# Recognition of a plasmid stabilization protein by a minibinder

The target was a plasmid stabilization protein from the Microgenomates group, or possibly one domain of it. Its site was mostly helical, with a loop and some strand, and mixed hydrophobic side chains with acidic and basic ones.

Target sequence: MRINYHQTFKKNFRKRITPHENIVKRFEERLELFLNGPKNPILRDHALVGKRINLRAFSMTGDIRVVYFIKGNELYLLDIGTHPQVY

Starting binder, a helical protein of 85 residues: MSPLLRISLVIMYILARLMPAKARNKMVDILMDSPTPKELAKAIRESPYRKDFADILKLMLNDPKIMASLSDDEKKVLRYLYDNV

This is the structural model for those sequences.
Amino acid sequence: MRINYHQTFKKNFRKRITPHENIVKRFEERLELFLNGPKNPILRDHALVGKRINLRAFSMTGDIRVVYFIKGNELYLLDIGTHPQVY
Amino acid sequence: MSPLLRISLVIMYILARLMPAKARNKMVDILMDSPTPKELAKAIRESPYRKDFADILKLMLNDPKIMASLSDDEKKVLRYLYDNV
């Protein structure tokens, strides 16, 4: 599965995640779990209702989640942050 | 997960520990904007952070805990980067 990064994801990953070694490590772990099967219950993967695009989110740690969609065999990472930051 | 993405993420969490924010942000941009090991090595060579990246790559190669955590393909990417930056 090819991964594509939206500009908003890149900006917020750099700003919110990369300053914190433990959170970068958690992103690595959760992305690997997601790529192996998004149904793992720890991910709490769910649809974001009411969107024109079929947006979904999965959890990293605490309140931090990754917003994404899939089109064909490509994963599009759209945003990353806490609930208020991404909703 | 591609071998390059795994290596980039390992570099990023080392950056969080070792680099001041301004340099870290620019080094992260280089990592995120380089889609292949060849393009990453070129971007590093052309950046003001060549020595910092080389030091981190050497630290990774000499860390038995990091090396034990990497696949054979990930180790190949790490060695390629170290040899070519």
């Amino acid at each position: 599965m090819r991964i594509n990064y939206h500009q908003t994801f890149k900006k917020n990953f750099r700003k919110r995640i990369t300053p914190h070694e433990n959170i970068v490590k958690r992103f690595e772990e959760r992305l690997e779990l997601f790529l192996n099967g998004p149904k793992n219950p720890i991910l709490r993967d769910h649809a974001l209702v009411g969107k024109r695009i079929n947006l979904r989110a999965f959890s990293m740690t605490g309140d931090i989640r990754v917003v994404y969609f899939i089109k064909g065999n490509e994963l599009y990472l759209l945003d990353i942050g806490t609930h208020p930051q991404v909703y | 997960m591609s071998p390059l993405l795994r290596i980039s993420l390992v570099i990023m969490y080392i950056l969080a520990r070792l680099m001041p924010a301004k340099a870290r942000n620019k080094m992260v941009d280089i990592l995120m904007d380089s889609p292949t090991p060849k393009e990453l090595a070129k971007a590093i060579r052309e950046s003001p952070y060549r020595k910092d990246f080389a030091d981190i790559l050497k630290l990774m190669l000499n860390d038995p805990k990091i090396m034990a955590s990497l696949s054979d393909d990930e180790k190949k990417v790490l060695r390629y980067l170290y040899d070519n930056v």

All structures and binding outcomes here were computed rather than measured. Each mutant was made from the best design so far, called the parent, and compared with it.

## Arg24Gln/Asn25Ser

In the binder's second helix, Arg24 rested against target Pro19 and Asn25 against target Arg14. The mutant behaved as a severely compromised binder in prediction. It had no reliable docking position. Shorter side chains may have fallen short of these partners, but neither mutation was tested alone.

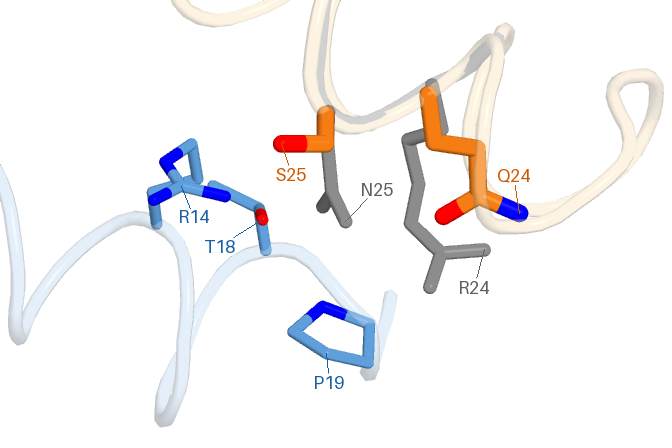
Arg24Gln/Asn25Ser overlaid on the parent's pose near target Arg14, Thr18 and Pro19, with old side chains gray, new ones orange and target residues blue. Here and below, any dashes link polar atoms that lie close in one sampled model; the description keeps to bonds found in a majority of the models.

## Met1Glu

The binder's N-terminal Met1 lay against target Glu28, Leu31 and Glu32. Applied to the parent, Met1Glu was predicted to disfavor binding strongly. The complex became uncertain, probably because a hydrophobic contact was replaced by a carboxylate beside like charges.

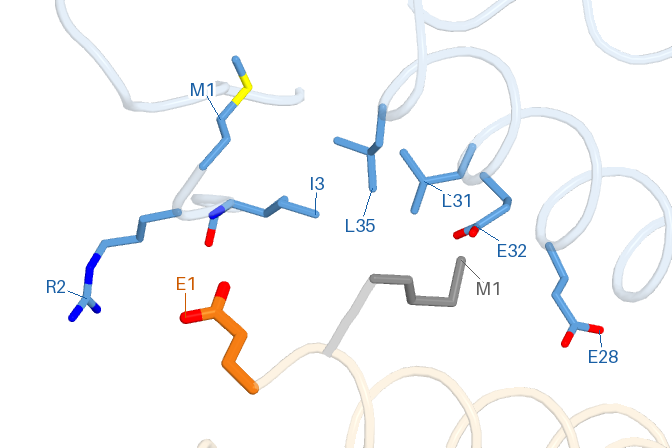
Met1Glu overlaid on the parent's pose near target Glu28, Leu31, Glu32 and Leu35.

## Arg6Leu/Met32Arg

Binder Arg6, in the first helix, formed a salt bridge with target Glu28, while Met32, in the second, touched target Lys10 and Phe13. With both mutations, contact was expected to weaken sharply. No dependable pose emerged. Losing the bridge or placing a cation near Lys10 could each have been responsible.

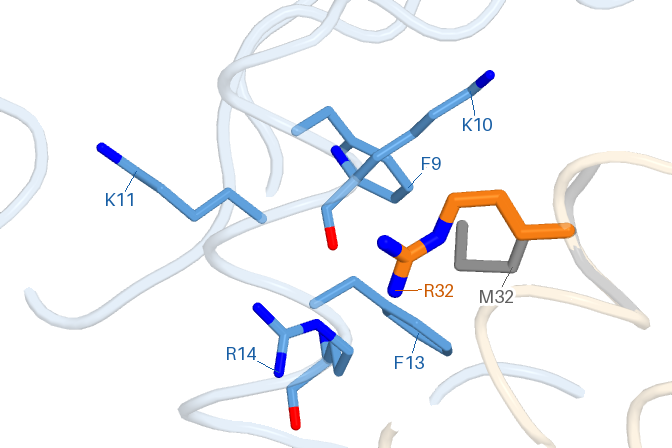
Met32Arg overlaid on the parent's pose near target Phe9, Lys10, Phe13 and Arg14.

## Met1Arg/Tyr13Phe

Met1 was changed together with first-helix Tyr13, which lay across target Glu21, Val24 and Lys25. The computed outcome was a steep decline in binding. The binder could not be placed reliably. Since both charges fared poorly at position 1, methionine's hydrophobicity may have mattered, although the lost tyrosine hydroxyl could also have contributed here.

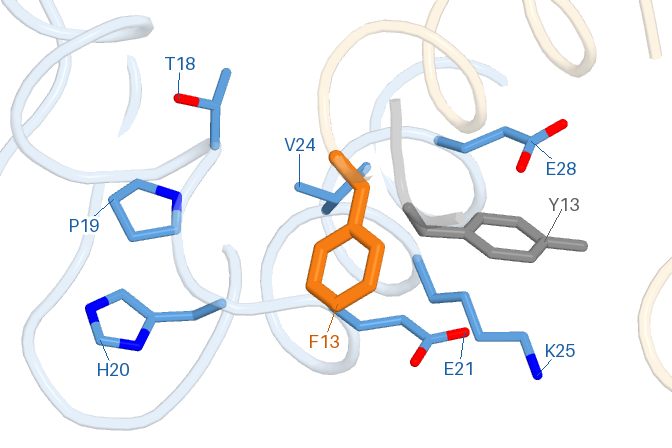
Tyr13Phe near target Glu21, Val24, Lys25 and Glu28.

## Pro48Ala/Asp52Glu

Neither binder Pro48, in a loop, nor Asp52, in the fourth helix, had a consistent target contact. Swapped into the parent, the pair boosted predicted binding and was carried forward. The new residues also stayed off the target, so contacts did not explain the gain. Alanine and glutamate both favor helices more than the residues they replaced, and may have steadied the fold.

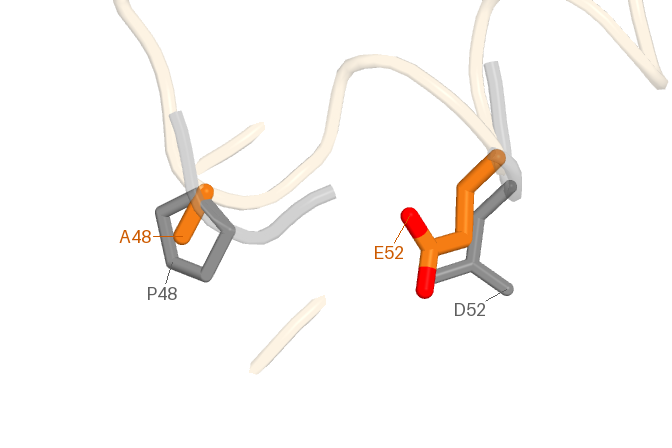
Pro48Ala/Asp52Glu, with no target residue close enough to show.

## Arg24His

Binder Arg24, the partner of target Pro19, was now changed alone. The mutant showed greatly reduced binding in the model. His24 packed against target Thr18 and hydrogen-bonded to it, including to its backbone, but lost Pro19. The new bonds apparently could not replace the reach of arginine along this loop.

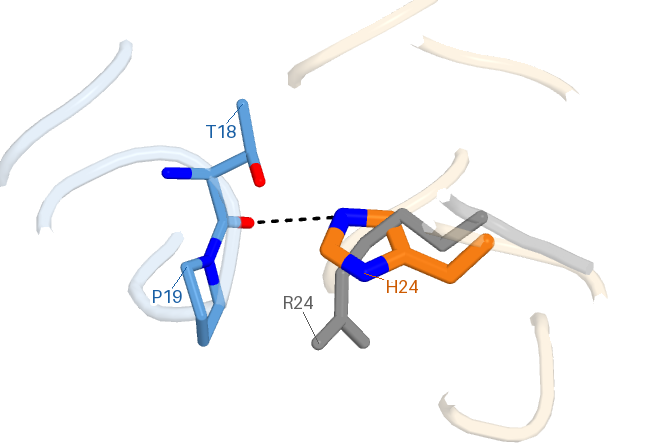
Arg24His beside target Thr18 and Pro19.

## Leu5Phe/Asp29Asn

Binder Leu5, in the first helix, only grazed target Ile3, Tyr5 and Leu31; Asp29, in the second, formed a salt bridge with target Arg14. The mutant was predicted to be a much poorer binder. Its placement was uncertain. Asparagine removed the charge that complemented Arg14, and phenylalanine may have been too bulky, but the effects could not be separated.

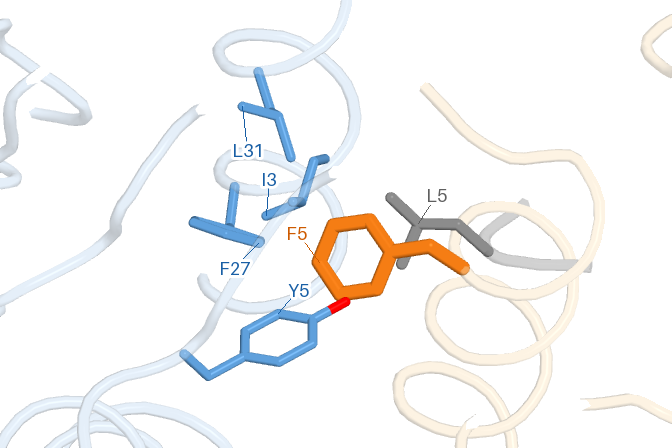
Leu5Phe near target Ile3, Tyr5, Phe27 and Leu31.

## Ala16Asp/Asp33Thr

Binder Ala16, in the first helix, sat against target Glu21, and Asp33, in the second, paired with target Lys10. Applied together, the mutations heavily disfavored modelled binding. No convincing complex formed. Plausibly Asp16 repelled Glu21, or Lys10 missed its counter-charge, or both.

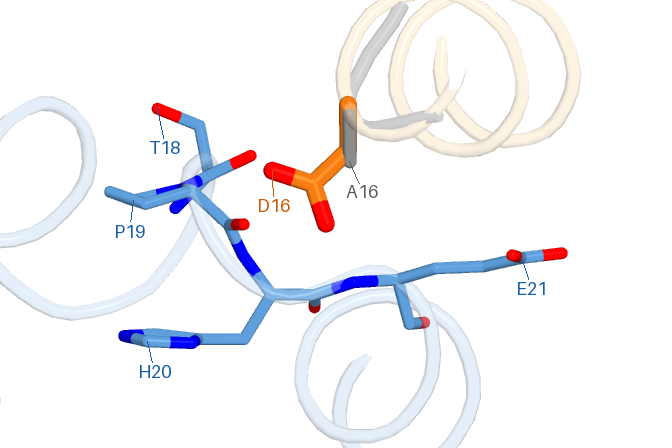
Ala16Asp overlaid on the parent's pose near target Thr18, Pro19, His20 and Glu21.

## Arg6Phe/Val28Ile

Binder Arg6 bridged to target Glu28, and second-helix Val28 touched target Thr18. With these mutations, contact was expected to become far weaker. The pose was unresolved. Both hydrophobic replacements of Arg6 thus accompanied large losses, suggesting a need for its charge, though each came with another mutation.

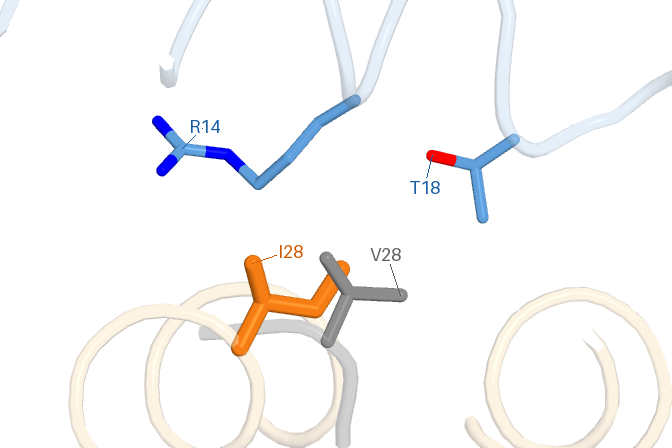
Val28Ile near target Arg14 and Thr18.

## Tyr13Arg

Binder Tyr13 covered target Glu21, Val24 and Lys25. The predicted result of changing it to arginine was a large improvement, and this mutant became the parent. Arg13 kept that packing and added a salt bridge to target Glu28. Its aliphatic stem probably stood in for the ring, while the new ion pair outweighed the nearby like charge of Lys25.

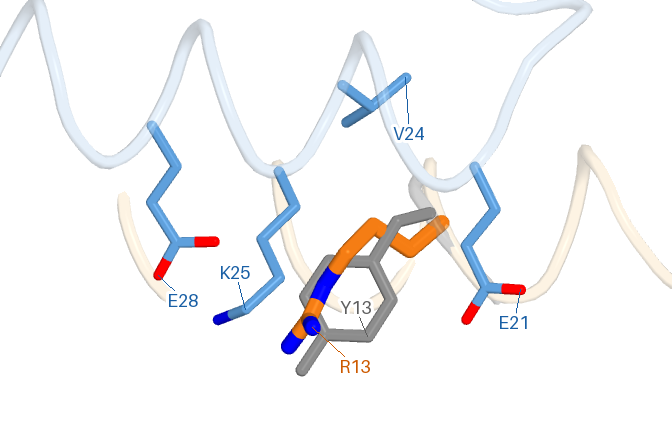
Tyr13Arg among target Glu21, Val24, Lys25 and Glu28.

## Leu9Phe/Leu18Lys

In the binder's first helix, Leu9 packed against target Phe27 and Glu28, whereas Leu18 had no regular partner. Swapped in, the pair enhanced computed binding and was retained. Binder Phe9 kept the old contacts and also reached target Leu31, although the backbone of binder Met1 lost a hydrogen bond to target Glu32. Fuller coverage of the hydrophobic patch was a likely reason, but an indirect contribution from Lys18, which stayed off the target, was not excluded.

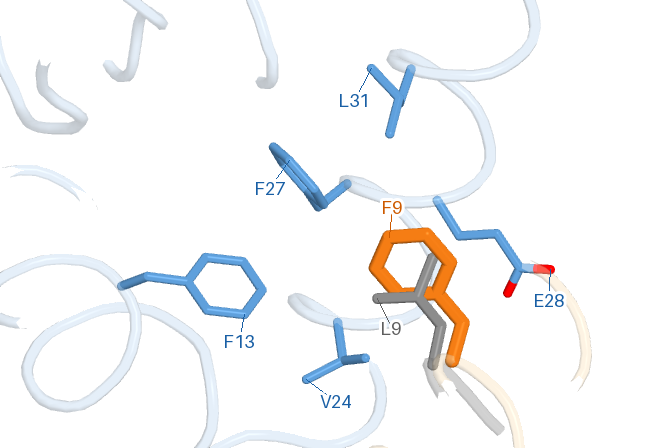
Leu9Phe near target Phe13, Val24, Phe27, Glu28 and Leu31.

## Ala41Val

Ala41, in the binder's third helix, lay outside the interface. The mutant showed essentially unchanged predicted binding and was not kept. Val41 also remained outside, and a new contact between binder Val28 and target Phe13 brought no evident benefit.

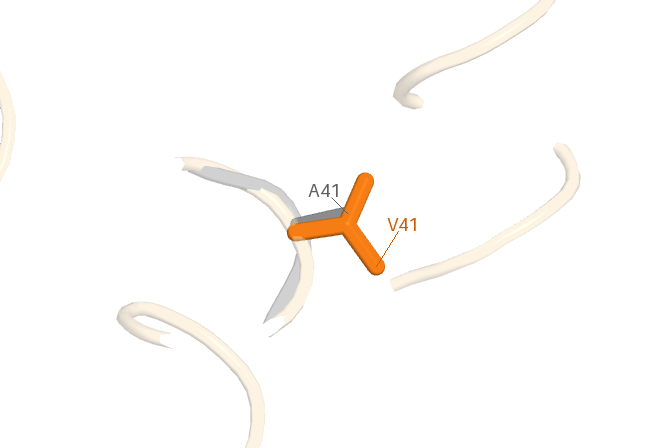
Ala41Val, with no target residue within drawing range.

## Pro20Gly/Asn84Arg

Binder Pro20, in a loop, and Asn84, in the sixth helix, made no lasting target contacts. The modelled mutant behaved as the parent's equivalent and was set aside. Neither replacement engaged the target, so added flexibility and charge seemed tolerable there.

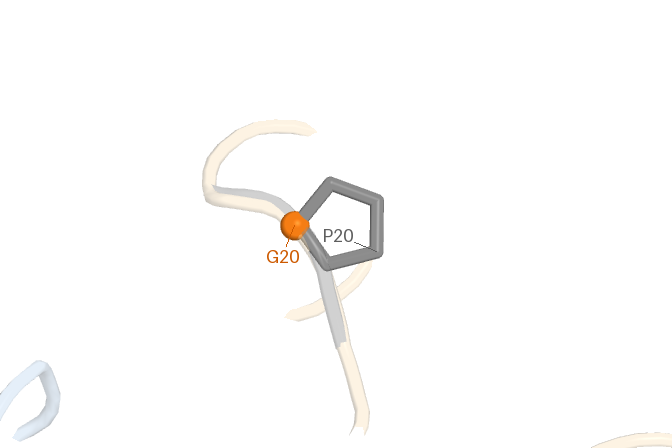
Pro20Gly, with no target residue nearby to show.

## Phe9Ile/Arg24Lys

Binder Phe9 touched target Phe27, Glu28 and Leu31, and Arg24 now touched target Thr18 and Pro19. Applied to the parent, the mutations were predicted to disfavor binding severely. Ile9 kept only Glu28, Lys24 kept only Thr18, and binder Ala16 lost target His20. The smaller, branched isoleucine presumably left the hydrophobic patch uncovered, while lysine, like histidine, missed Pro19 despite preserving the positive charge. Either loss may have dominated.

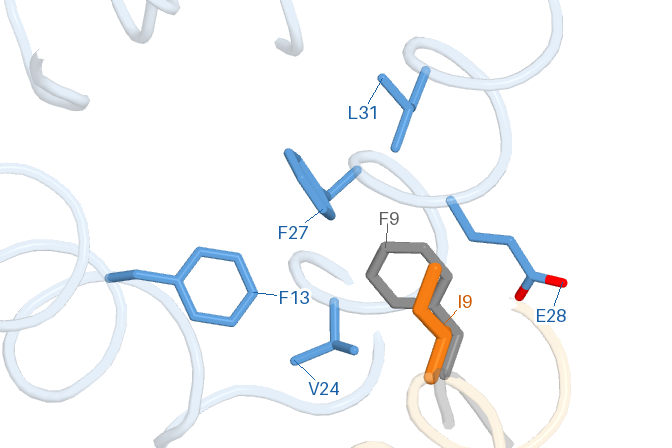
Phe9Ile near target Phe13, Val24, Phe27, Glu28 and Leu31.

## Met19Ile/Ala41Val

Neither loop residue Met19 nor Ala41 of the binder held a target contact. With both changed, binding was expected to persist about as before, and the parent stood. The replacements likewise found no partners, which probably explained their neutrality.

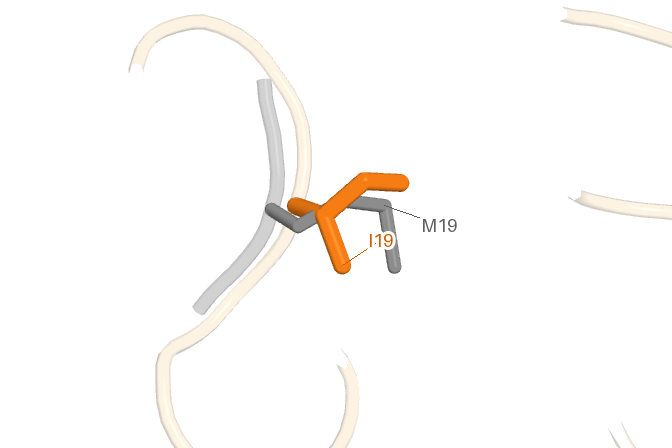
Met19Ile, with no target residue close enough to draw.

## Ile14Val/Ala21Lys

Binder Ile14 and Ala21 belonged to the two contacting helices but did not themselves engage the target. The computed outcome was no appreciable change, and the pair was dropped. Val14 and Lys21 stayed clear too, suggesting some tolerance off the binding face.

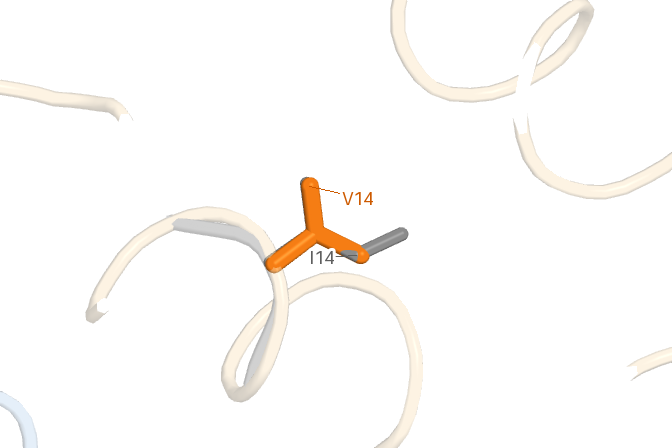
Ile14Val, with no target residue in range.

## Leu15Met/Ser71Thr

Binder Leu15, in the first helix, and Ser71, in a loop, had no stable target partners. Swapped into the parent, these conservative mutations left predicted binding much the same and were not adopted. Neither made a contact, and binder Val28 again met target Phe13 without apparent gain.

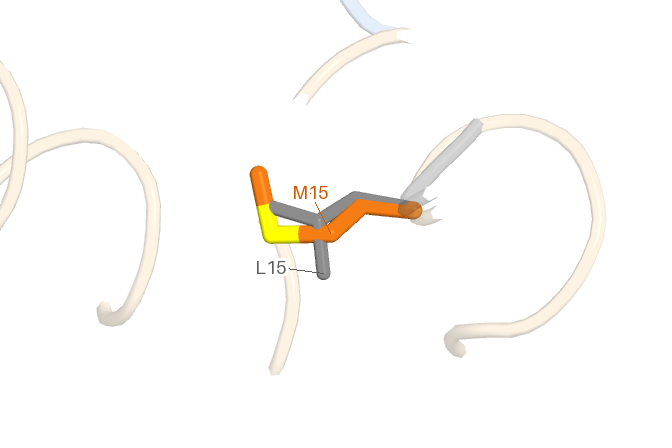
Leu15Met, with no target residue near enough to appear.

## The final design

The best design combined Leu9Phe/Tyr13Arg/Leu18Lys/Pro48Ala/Asp52Glu. It was predicted to bind far better than the starting binder, with a confidently modelled interface.

Final sequence: MSPLLRISFVIMRILARKMPAKARNKMVDILMDSPTPKELAKAIRESAYRKEFADILKLMLNDPKIMASLSDDEKKVLRYLYDNV

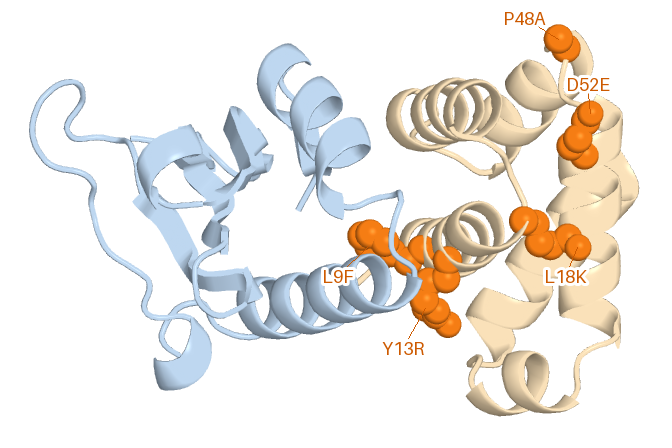
The final complex, with the target pale blue, the binder pale orange and side chains that differ from the start as orange spheres.

## What the target favored

The predictions favored charge complementarity around a hydrophobic center. On the binder's first helix, arginines faced the target's acidic residues: Arg6 paired with Glu28 and Glu32, Arg13 with Glu28, and the untested Arg17 with Glu21. Arginine at position 13 was the clearest gain from a single mutation. On the second helix, the charges were reversed, with Asp29 and Asp33 meeting target Arg14 and Lys10.

Packing favored binder Met1 against target Leu31, Phe9 over target Phe27 and Leu31, and Met32 against target Tyr5, Phe9, Lys10 and Phe13, with the untested Met12 also on Phe13. Position 16 held a small, neutral alanine beside target His20 and Glu21, and position 24 favored arginine, which reached both target Thr18 and Pro19.

The predictions argued most directly against glutamate at binder position 1 and histidine at 24. With less certainty, because the mutations came in pairs, they also disfavored removing salt bridges, putting charge at positions 16 or 32, and using isoleucine at 9. Mutations away from the interface were mostly neutral.